# A nanobody against a dihydrodipicolinate reductase N-terminal domain

The target was a bacterial dihydrodipicolinate reductase N-terminal domain-containing protein.

Target sequence: MKKNIVKIGLIGFGKTGKAVASVLLQNKNFSLKWVMKRSHTLENRNTAEYLGIDSDETGRIYSSETTPIAELLDSQPVDVIIDFSSGTGIYTYG

Starting nanobody, numbered sequentially along the chain: QVQLQESGGGLVQAGGSLRLSCAASGTISSLNIMGWYRQAPGKEREFVAAIGSGGGTAYADSVKGRFTISRDNAKNTVYLQMNSLKPEDTAVYYCAVLDIDIRGGGAEHYWGQGTQVTVSS

Structure prediction before any mutation:
């Protein structure tokens, strides 16, 4: 039975987003497939490497100004989206 | 549906210690992240610390080395041990739970009512 890894997409990469990403990357039951933020800062960086987490995860940071979220969802489907952009964030989705 | 109850706040002298607790009740998935945020008067709520059900942790730079987050999964309770307290740590501290819902494809955020921590100089 191999279905125990939950694939996650993360929207928002401020202080809270970075903290949640760090927690997820430290848990083998999660795979952080991608992070989406609005700006181009950190674009294409490996998320685990940037956060200094020892992980084999290859997920990268994307900019919504470069990659429409619909394209990312199609190419890298996930089980769960965690969204930190509503209420306090400046991120928008298509 | 999750309810959160904070306790352990109070008044303490600078250099002192406090331990906050937050018990979660109701239906919570086995995949969750519990944490603490704080809000000082006139400031925005800021992240303090988080811990996942699998044990991974994250801390704000301003508290790293002084605060320790831990959890008791059997009790669905998160703790924040706060040492070497400074007047700048004065705030209302809020417990938060991010409950990861595989079936719904998203996550639900739950917040406690907050507990006051006051650090006197």
């Amino acid at each position: 039975m191999k279905k125990n890894i939950v694939k996650i997409g993360l929207i928002g990469f401020g202080k809270t987003g970075k903290a949640v990403a760090s927690v997820l990357l430290q848990n083998k039951n999660f795979s952080l497939k991608w992070v989406m933020k609005r700006s181009h800062t950190l674009e294409n960086r490996n998320t685990a490497e940037y956060l200094g987490i020892d992980s084999d995860e290859t997920g990268r940071i994307y900019s919504s100004e470069t990659t429409p979220i619909a394209e990312l969802l199609d190419s890298q489907p996930v089980d769960v989206i965690i969204d930190f952009s509503s209420g306090t964030g400046i991120y928008t989705y298509g | 549906q999750v309810q959160l109850q904070e306790s352990g706040g109070g008044l303490v002298q600078a250099g002192g210690s406090l331990r906050l607790s937050c018990a979660a009740s109701g239906t919570i998935s086995s995949l969750n992240i519990m944490g603490w945020y704080r809000q000082a008067p006139g400031k925005e709520r800021e992240f303090v610390a988080a811990i996942g059900s699998g044990g991974g942790t994250a801390y704000a730079d301003s508290v790293k080395g002084r605060f320790t987050i831990s959890r008791d999964n059997a009790k669905n309770t998160v703790y924040l041990q706060m040492n070497s307290l400074k007047p700048e740590d004065t705030a209302v501290y809020y417990c938060a739970v991010l409950d990861i819902d595989i079936r719904g494809g998203g996550a639900e955020h739950y917040w406690g009512q907050g507990t006051q921590v006051t650090v006197s100089s």

Nothing was measured in a lab: every structure was computed, and every effect was judged from a prediction of the interface.

## CDR3 and the target's strands

The first candidate changed the binder's I to A at position 100, in CDR3. Its affinity was estimated to be far lower than that of the starting design. I100 had rested against the target's F30 and V80, whereas the alanine variant could not be placed on the target with confidence. Alanine keeps only a methyl group, so it probably could not fill the space between these hydrophobic residues. The starting design remained the running best.

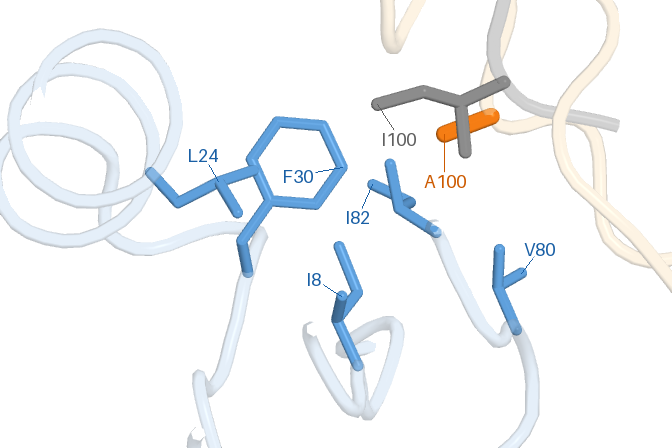
I to A at position 100 near the target's F30, V80 and I82, with the old side chain in gray, the new one in orange and target residues in blue. Throughout, dashed lines are the polar contacts of just the one model drawn; some don't hold up in repeat predictions, and the text doesn't count them.

The next candidate combined G to T at position 54 in CDR2 with L to A at position 98 and D to N at position 101 in CDR3. The predicted effect was weaker binding. The binder's L98 had packed against the target's V20 and I82, while G54 only grazed the target's N27 and D101 its V80. No reliable pose emerged. Lost hydrophobic bulk at 98 was a plausible cause, but the three effects could not be separated, and all three substitutions were dropped.

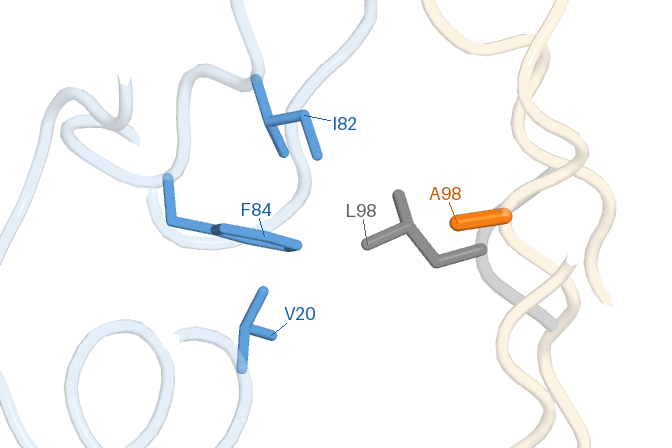
L to A at position 98, with the target's V20, I82 and F84.

G to R at position 54 was then tried with I to F at position 102 and G to L at position 105. The predicted verdict was a loss. R54 lay against the target's N27, which glycine had only brushed, and F102 met the target's V6 as isoleucine had. L105, however, lacked the backbone hydrogen bond that G105 had made with the target's I81. The closer contact at N27 did not bring a better design, though no single substitution could be blamed. The running best was unchanged.

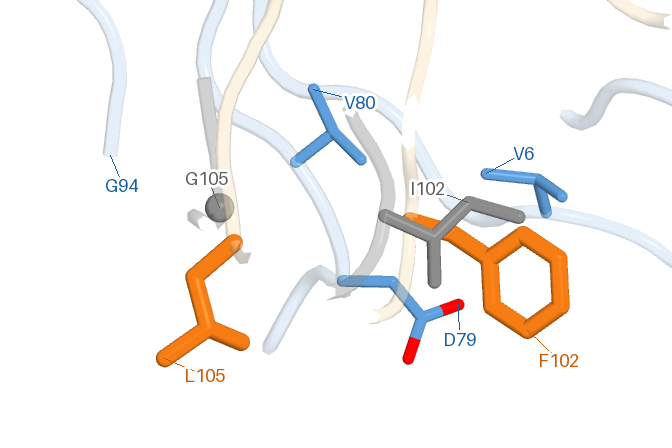
I to F at position 102 and G to L at position 105, with the target's V6, D79 and V80.

G to P at position 105 was tested alone. In predicted binding against the running best, the advantage went to the variant. The backbone hydrogen bond to the target's I81 disappeared here too, and proline made no lasting contact in its place, so the contacts did not explain the gain. Proline restricts the backbone and may have steadied a glycine-rich stretch of CDR3. Losing that bond was evidently not enough by itself to account for the previous candidate's loss. P105 was carried forward.

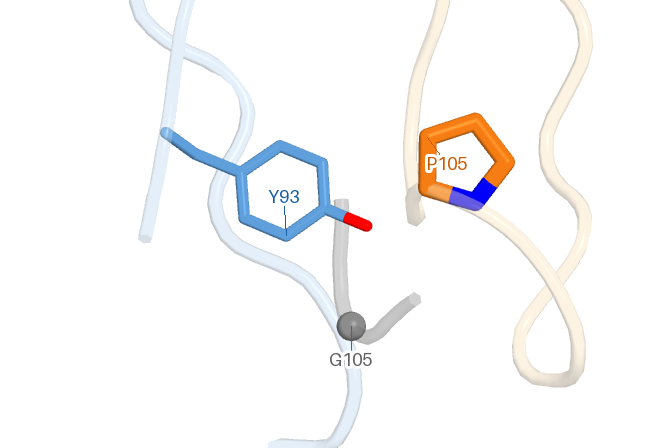
G to P at position 105 near the target's Y93, with the old binder laid onto the new pose.

## CDR2, CDR3 and the surfaces they faced

S to D at position 53, in CDR2, came next. In the prediction, this variant looked like neither a better nor a worse binder than the running best. Serine had made only slight contact with the target's N27, while aspartate formed a hydrogen bond to it. The binder's P105 also gained a backbone hydrogen bond to the target's T92. An exposed hydrogen bond often just replaces one with water, which might explain the lack of benefit. S53 was retained.

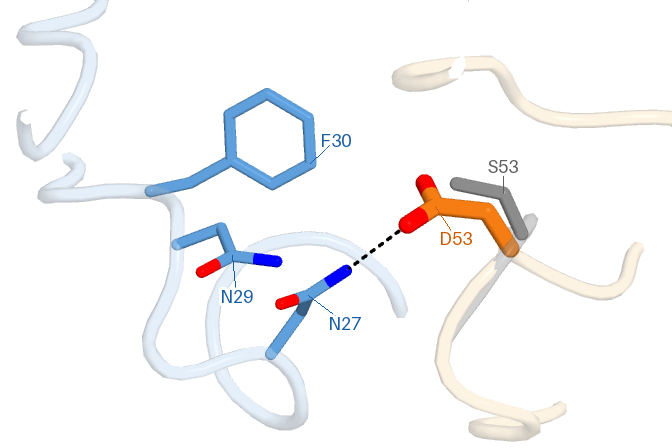
S to D at position 53, with the target's N27, N29 and F30.

For G to S at position 106, in CDR3, the predicted binding outlook was neutral. Glycine had skimmed the target's V80, and serine lightly touched both V80 and I81. On either side of it, the binder's P105 and A107 gained backbone-to-backbone hydrogen bonds with the target's I81. The loop seemed able to lie along that strand, but the added bonds brought no clear gain, and the substitution was not kept at this point.

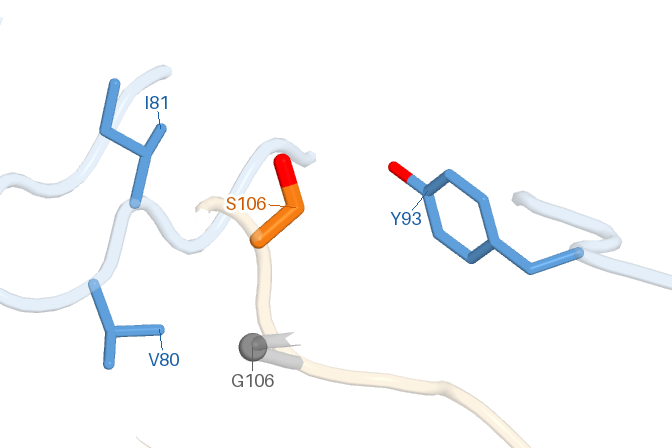
G to S at position 106, with the target's V80, I81 and Y93.

Another candidate changed L to D at position 98. Its affinity was estimated to be far below that of the running best. The leucine had packed against the target's I82, and with aspartate there was no dependable pose. Burying a carboxylate against a hydrocarbon side chain costs it water without offering a polar partner. Together with the earlier alanine-containing candidate, this suggested that the site needed a sizeable nonpolar group. L98 stayed.

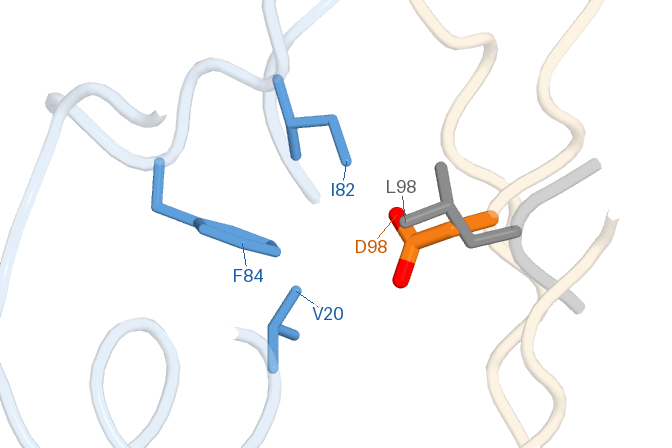
L to D at position 98, with the target's V20, I82 and F84.

The predicted effect of A to W at position 58, in CDR2, was much weaker binding. The binder's alanine had sat against A19 on a target helix, and the tryptophan variant found no convincing placement. Two alanines in contact imply a close approach of the backbones, probably too close to admit an indole ring. A58 was kept.

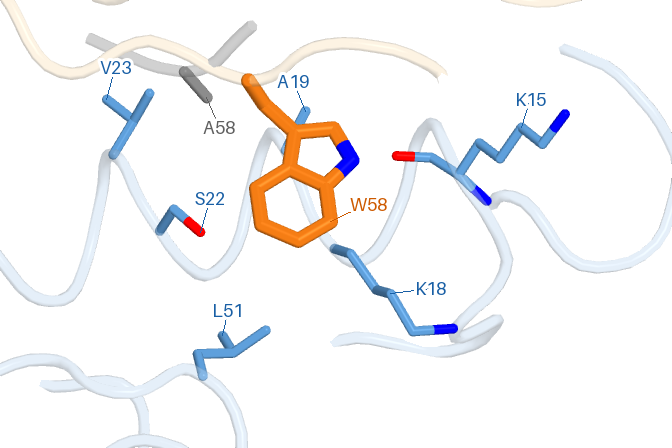
A to W at position 58, with the target's A19, S22 and V23.

L to G at position 31 in CDR1 was combined with A to K at position 58 and L to Y at position 98. The computed verdict was a heavy loss. The original residues had met the target's F30, A19 and I82, respectively, and the variant's pose was too uncertain to show what replaced those contacts. Glycine removed a hydrophobic side chain, lysine brought length and charge to a tight spot, and tyrosine put a broad ring where leucine had fitted. Any of these could have hurt, and none was adopted.

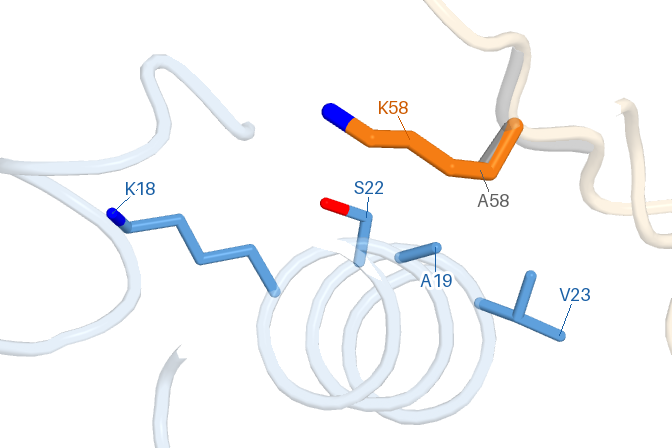
A to K at position 58 near the target's A19, S22 and V23, with the variant laid onto the earlier design's pose.

The following candidate carried G to A at position 54, G to N at position 56 and P to L at position 105. In predicted binding, the running best had a wide advantage. The binder's G54 had lightly touched the target's N27, G56 had grazed V23 and Q26, and P105 had no regular partner. Such sparse contacts did not explain why the variant lacked a trustworthy pose. Glycine permits turns that other residues resist and proline limits motion, so altered loop shapes were one possibility. The set was discarded.

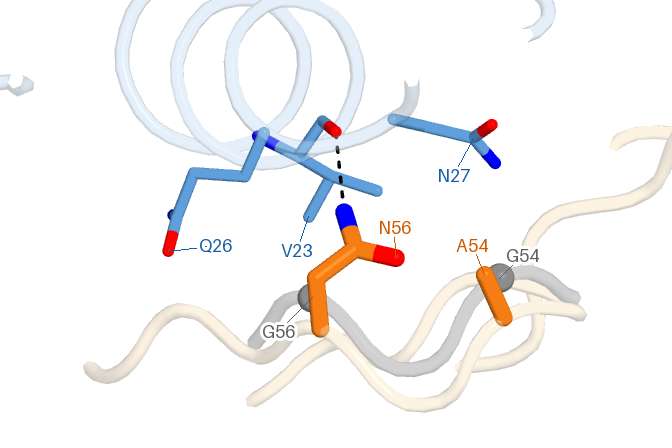
G to N at position 56 and G to A at position 54, with the target's V23, Q26 and N27.

## The edges of the interface

I to L at position 28, in CDR1, gave a variant that was modelled as about as good a binder as the running best. Neither side chain held a contact with the target, consistent with a conservative swap away from the interface. Elsewhere, the binder's P105 gained a backbone hydrogen bond to the target's T92 and H109 settled against the target's I90, without a clear benefit. The running best stood.

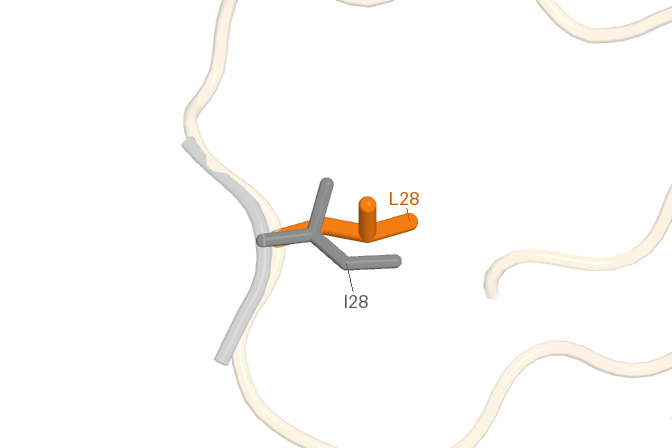
I to L at position 28, with no target residue close enough to be drawn.

For G to R at position 52, G to R at position 56 and P to L at position 105 together, the computed binding outlook was strongly negative. Both CDR2 glycines had just reached the target's V23, with G56 also near Q26, and P105 had no persistent contact. The variant could not be positioned reliably. Two long, charged side chains may have crowded the helix, but the proline was also lost, leaving the cause open. Nothing was carried forward.

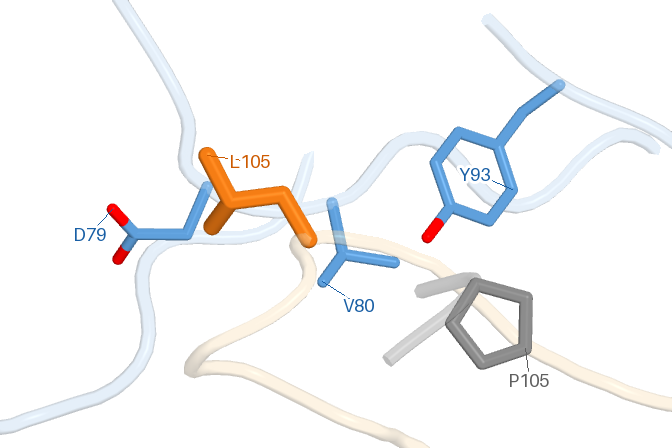
P to L at position 105 near the target's D79, V80 and Y93, with the variant laid onto the earlier design's pose.

I to L at position 28 and G to S at position 106 then returned, alongside G to D at position 54. This variant's affinity was estimated to be higher than that of the running best. D54 packed against the target's N27, where glycine had hardly made contact. L28 stayed clear of the target, and S106 brushed V80 and I81. The binder's P105 and A107 again formed backbone bonds with the target's I81, and A107 also packed against I82.

The substitutions at 28 and 106 had each been neutral alone, which pointed toward D54, whose short polar side chain could suit an asparagine neighbour. It was never added alone, however, so a joint effect remained possible. All three entered the running best.

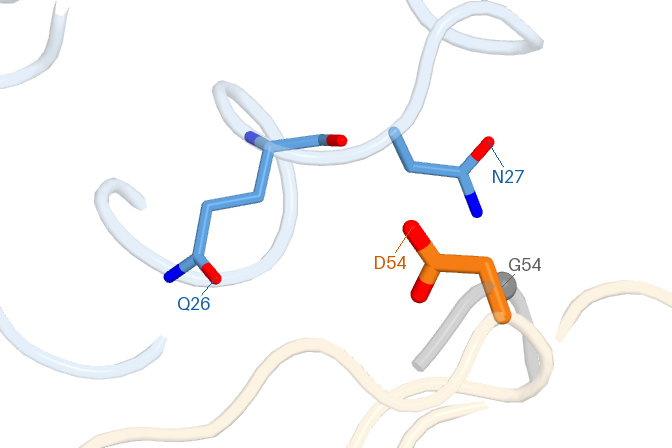
G to D at position 54, with the target's Q26 and N27.

The next substitution, D to T at position 54, was predicted to weaken binding. Threonine kept the packing against the target's N27 and even added a hydrogen bond to it, so the contacts did not account for the decline. Aspartate's charge or its compatibility with the CDR2 turn may have mattered more. Arginine had also reached N27 in a losing combination, suggesting that contact alone was insufficient. D54 was retained.

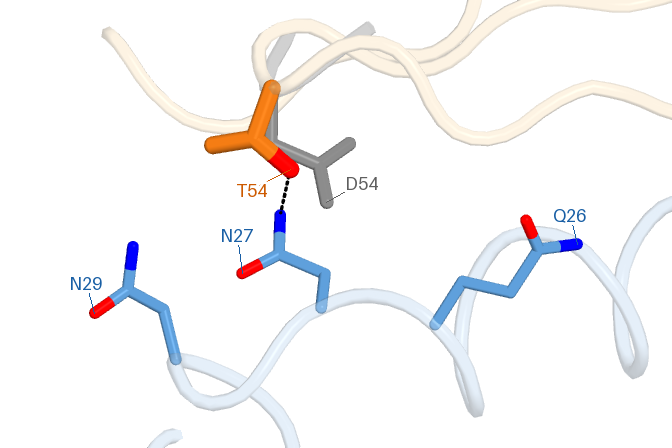
D to T at position 54, with the target's Q26, N27 and N29.

G to N at position 52 and G to I at position 56 were tried with A to I at position 107. The predicted verdict was a large loss. The glycines had lain close to the target's V23, while the binder's A107 had bonded to the backbone of the target's I81 and packed against I82. No credible pose was obtained. Extra bulk could have disturbed either loop. Every candidate replacing G56 had fared very poorly, but always with other substitutions present. These three were rejected.

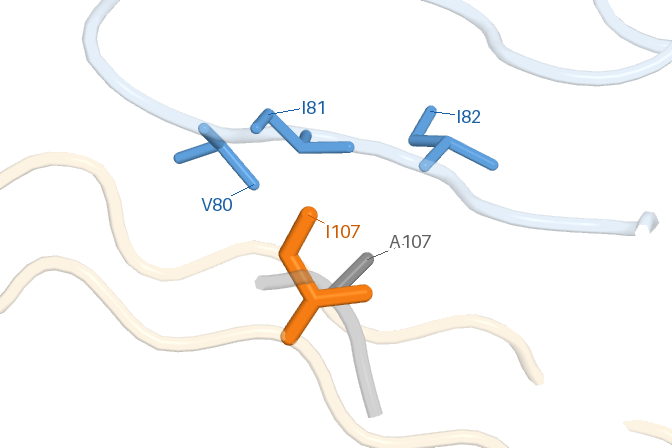
A to I at position 107 near the target's V80, I81 and I82, with the variant laid onto the earlier design's pose.

## Around the target's V6 and V80

L to P at position 31 was compared with the running best, and predicted binding favored the running best by a wide margin. The binder's leucine had covered the target's V6 and F30, whereas the proline variant had no well-defined pose. Like the glycine tried there in combination, proline lacked leucine's reach, and it may also have distorted CDR1. L31 stayed.

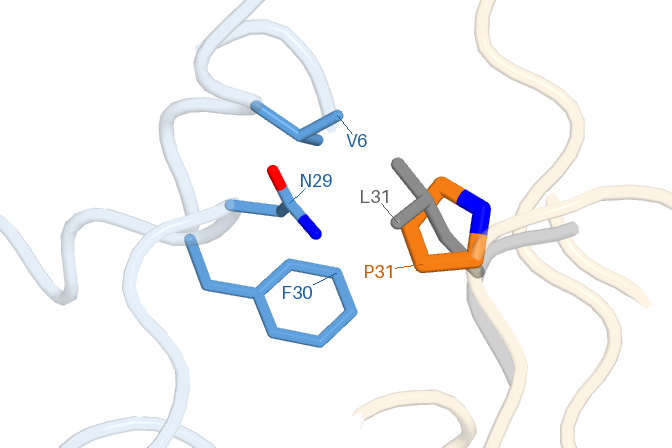
L to P at position 31, with the target's V6, N29 and F30.

S to T at position 106 gave a variant that looked, in the prediction, like a better binder than the running best. Both residues made only glancing contact with the target's V80 and I81, so no new contact explained it. Threonine's branched side chain favors an extended backbone, which might have supported the neighbouring hydrogen bonds to the target's strand. T106 was carried forward.

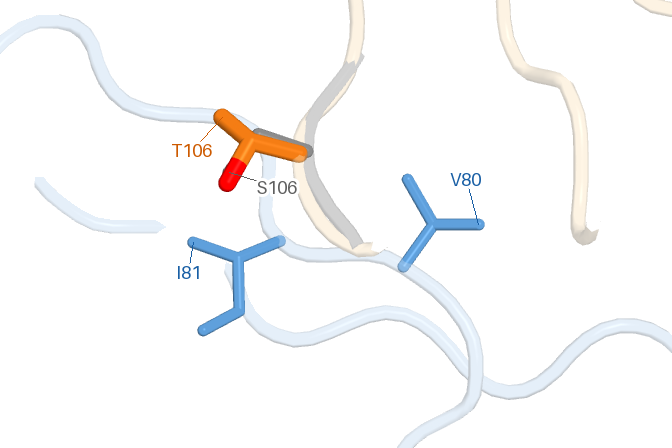
S to T at position 106, with the target's V80 and I81.

For I to F at position 102 alone, the predicted binding outlook was sharply negative. Isoleucine had packed against the target's V6, while phenylalanine lost that contact and merely grazed V80. The binder's I100 gained contact with the target's I8, which did not compensate. Phenylalanine had reached V6 in an earlier combination that also lost, so the rigid ring probably fitted this site less well whether or not it touched V6. I102 was kept.

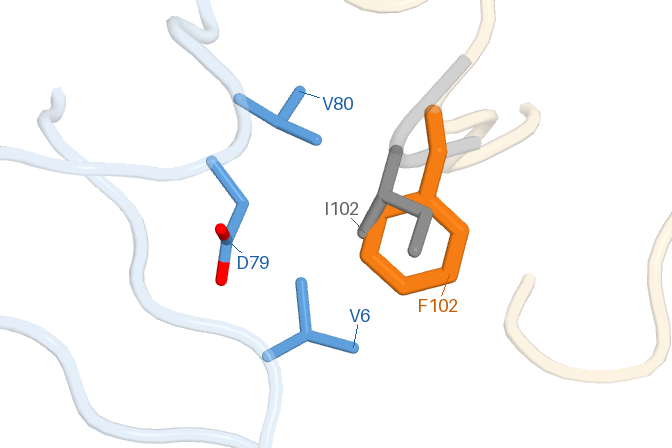
I to F at position 102, with the target's V6, D79 and V80.

## The whole interface

The best design overall carried I to L at position 28, G to D at position 54, G to P at position 105 and G to T at position 106. It was predicted to bind far better than the start, with a confidently modelled interface.

Final sequence: QVQLQESGGGLVQAGGSLRLSCAASGTLSSLNIMGWYRQAPGKEREFVAAIGSDGGTAYADSVKGRFTISRDNAKNTVYLQMNSLKPEDTAVYYCAVLDIDIRGPTAEHYWGQGTQVTVSS

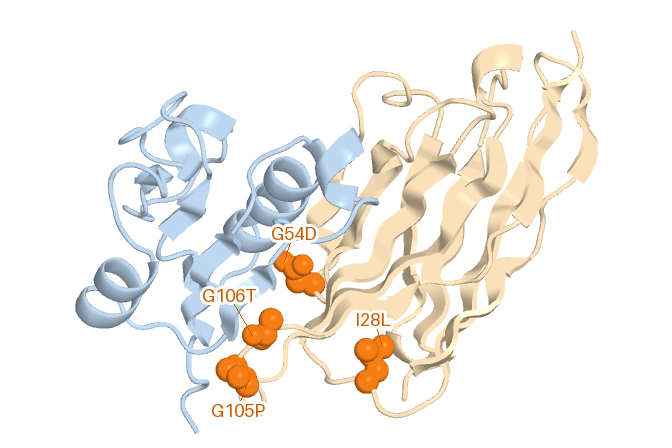
The whole final complex, with the target in pale blue, the binder in pale orange and the side chains that differ from the start as orange spheres.

For this target, the predictions favored medium-sized aliphatic side chains on its hydrophobic surface: the binder's L31 against F30, L98 against I82, I100 against F30, V80 and I82, and I102 against V6. Against the target's helical A19 they favored a small residue, A58, and beside N27 they preferred aspartate to threonine at binder position 54. In CDR3 they favored P105 and T106, apparently for loop shape, with the backbones of P105 and A107 bonded to the target's I81.

Other contacts were present but never tested by substitution. The binder's I33 met the target's V23 and L24, Y37 met T16, F47 met A19 and W111 met I90. The binder's T57 made a backbone hydrogen bond to the target's Q26, and H109 bonded to the backbone of D83 and packed against F84.

The predictions argued against proline at binder position 31, bulk at 58, a negative charge at 98, a much smaller side chain at 100 and phenylalanine at 102. Less certainly, since the evidence came only from combinations, they favored leaving G52, G56 and A107 small. Extra hydrogen bonds at the edge of the interface did not by themselves improve predicted binding.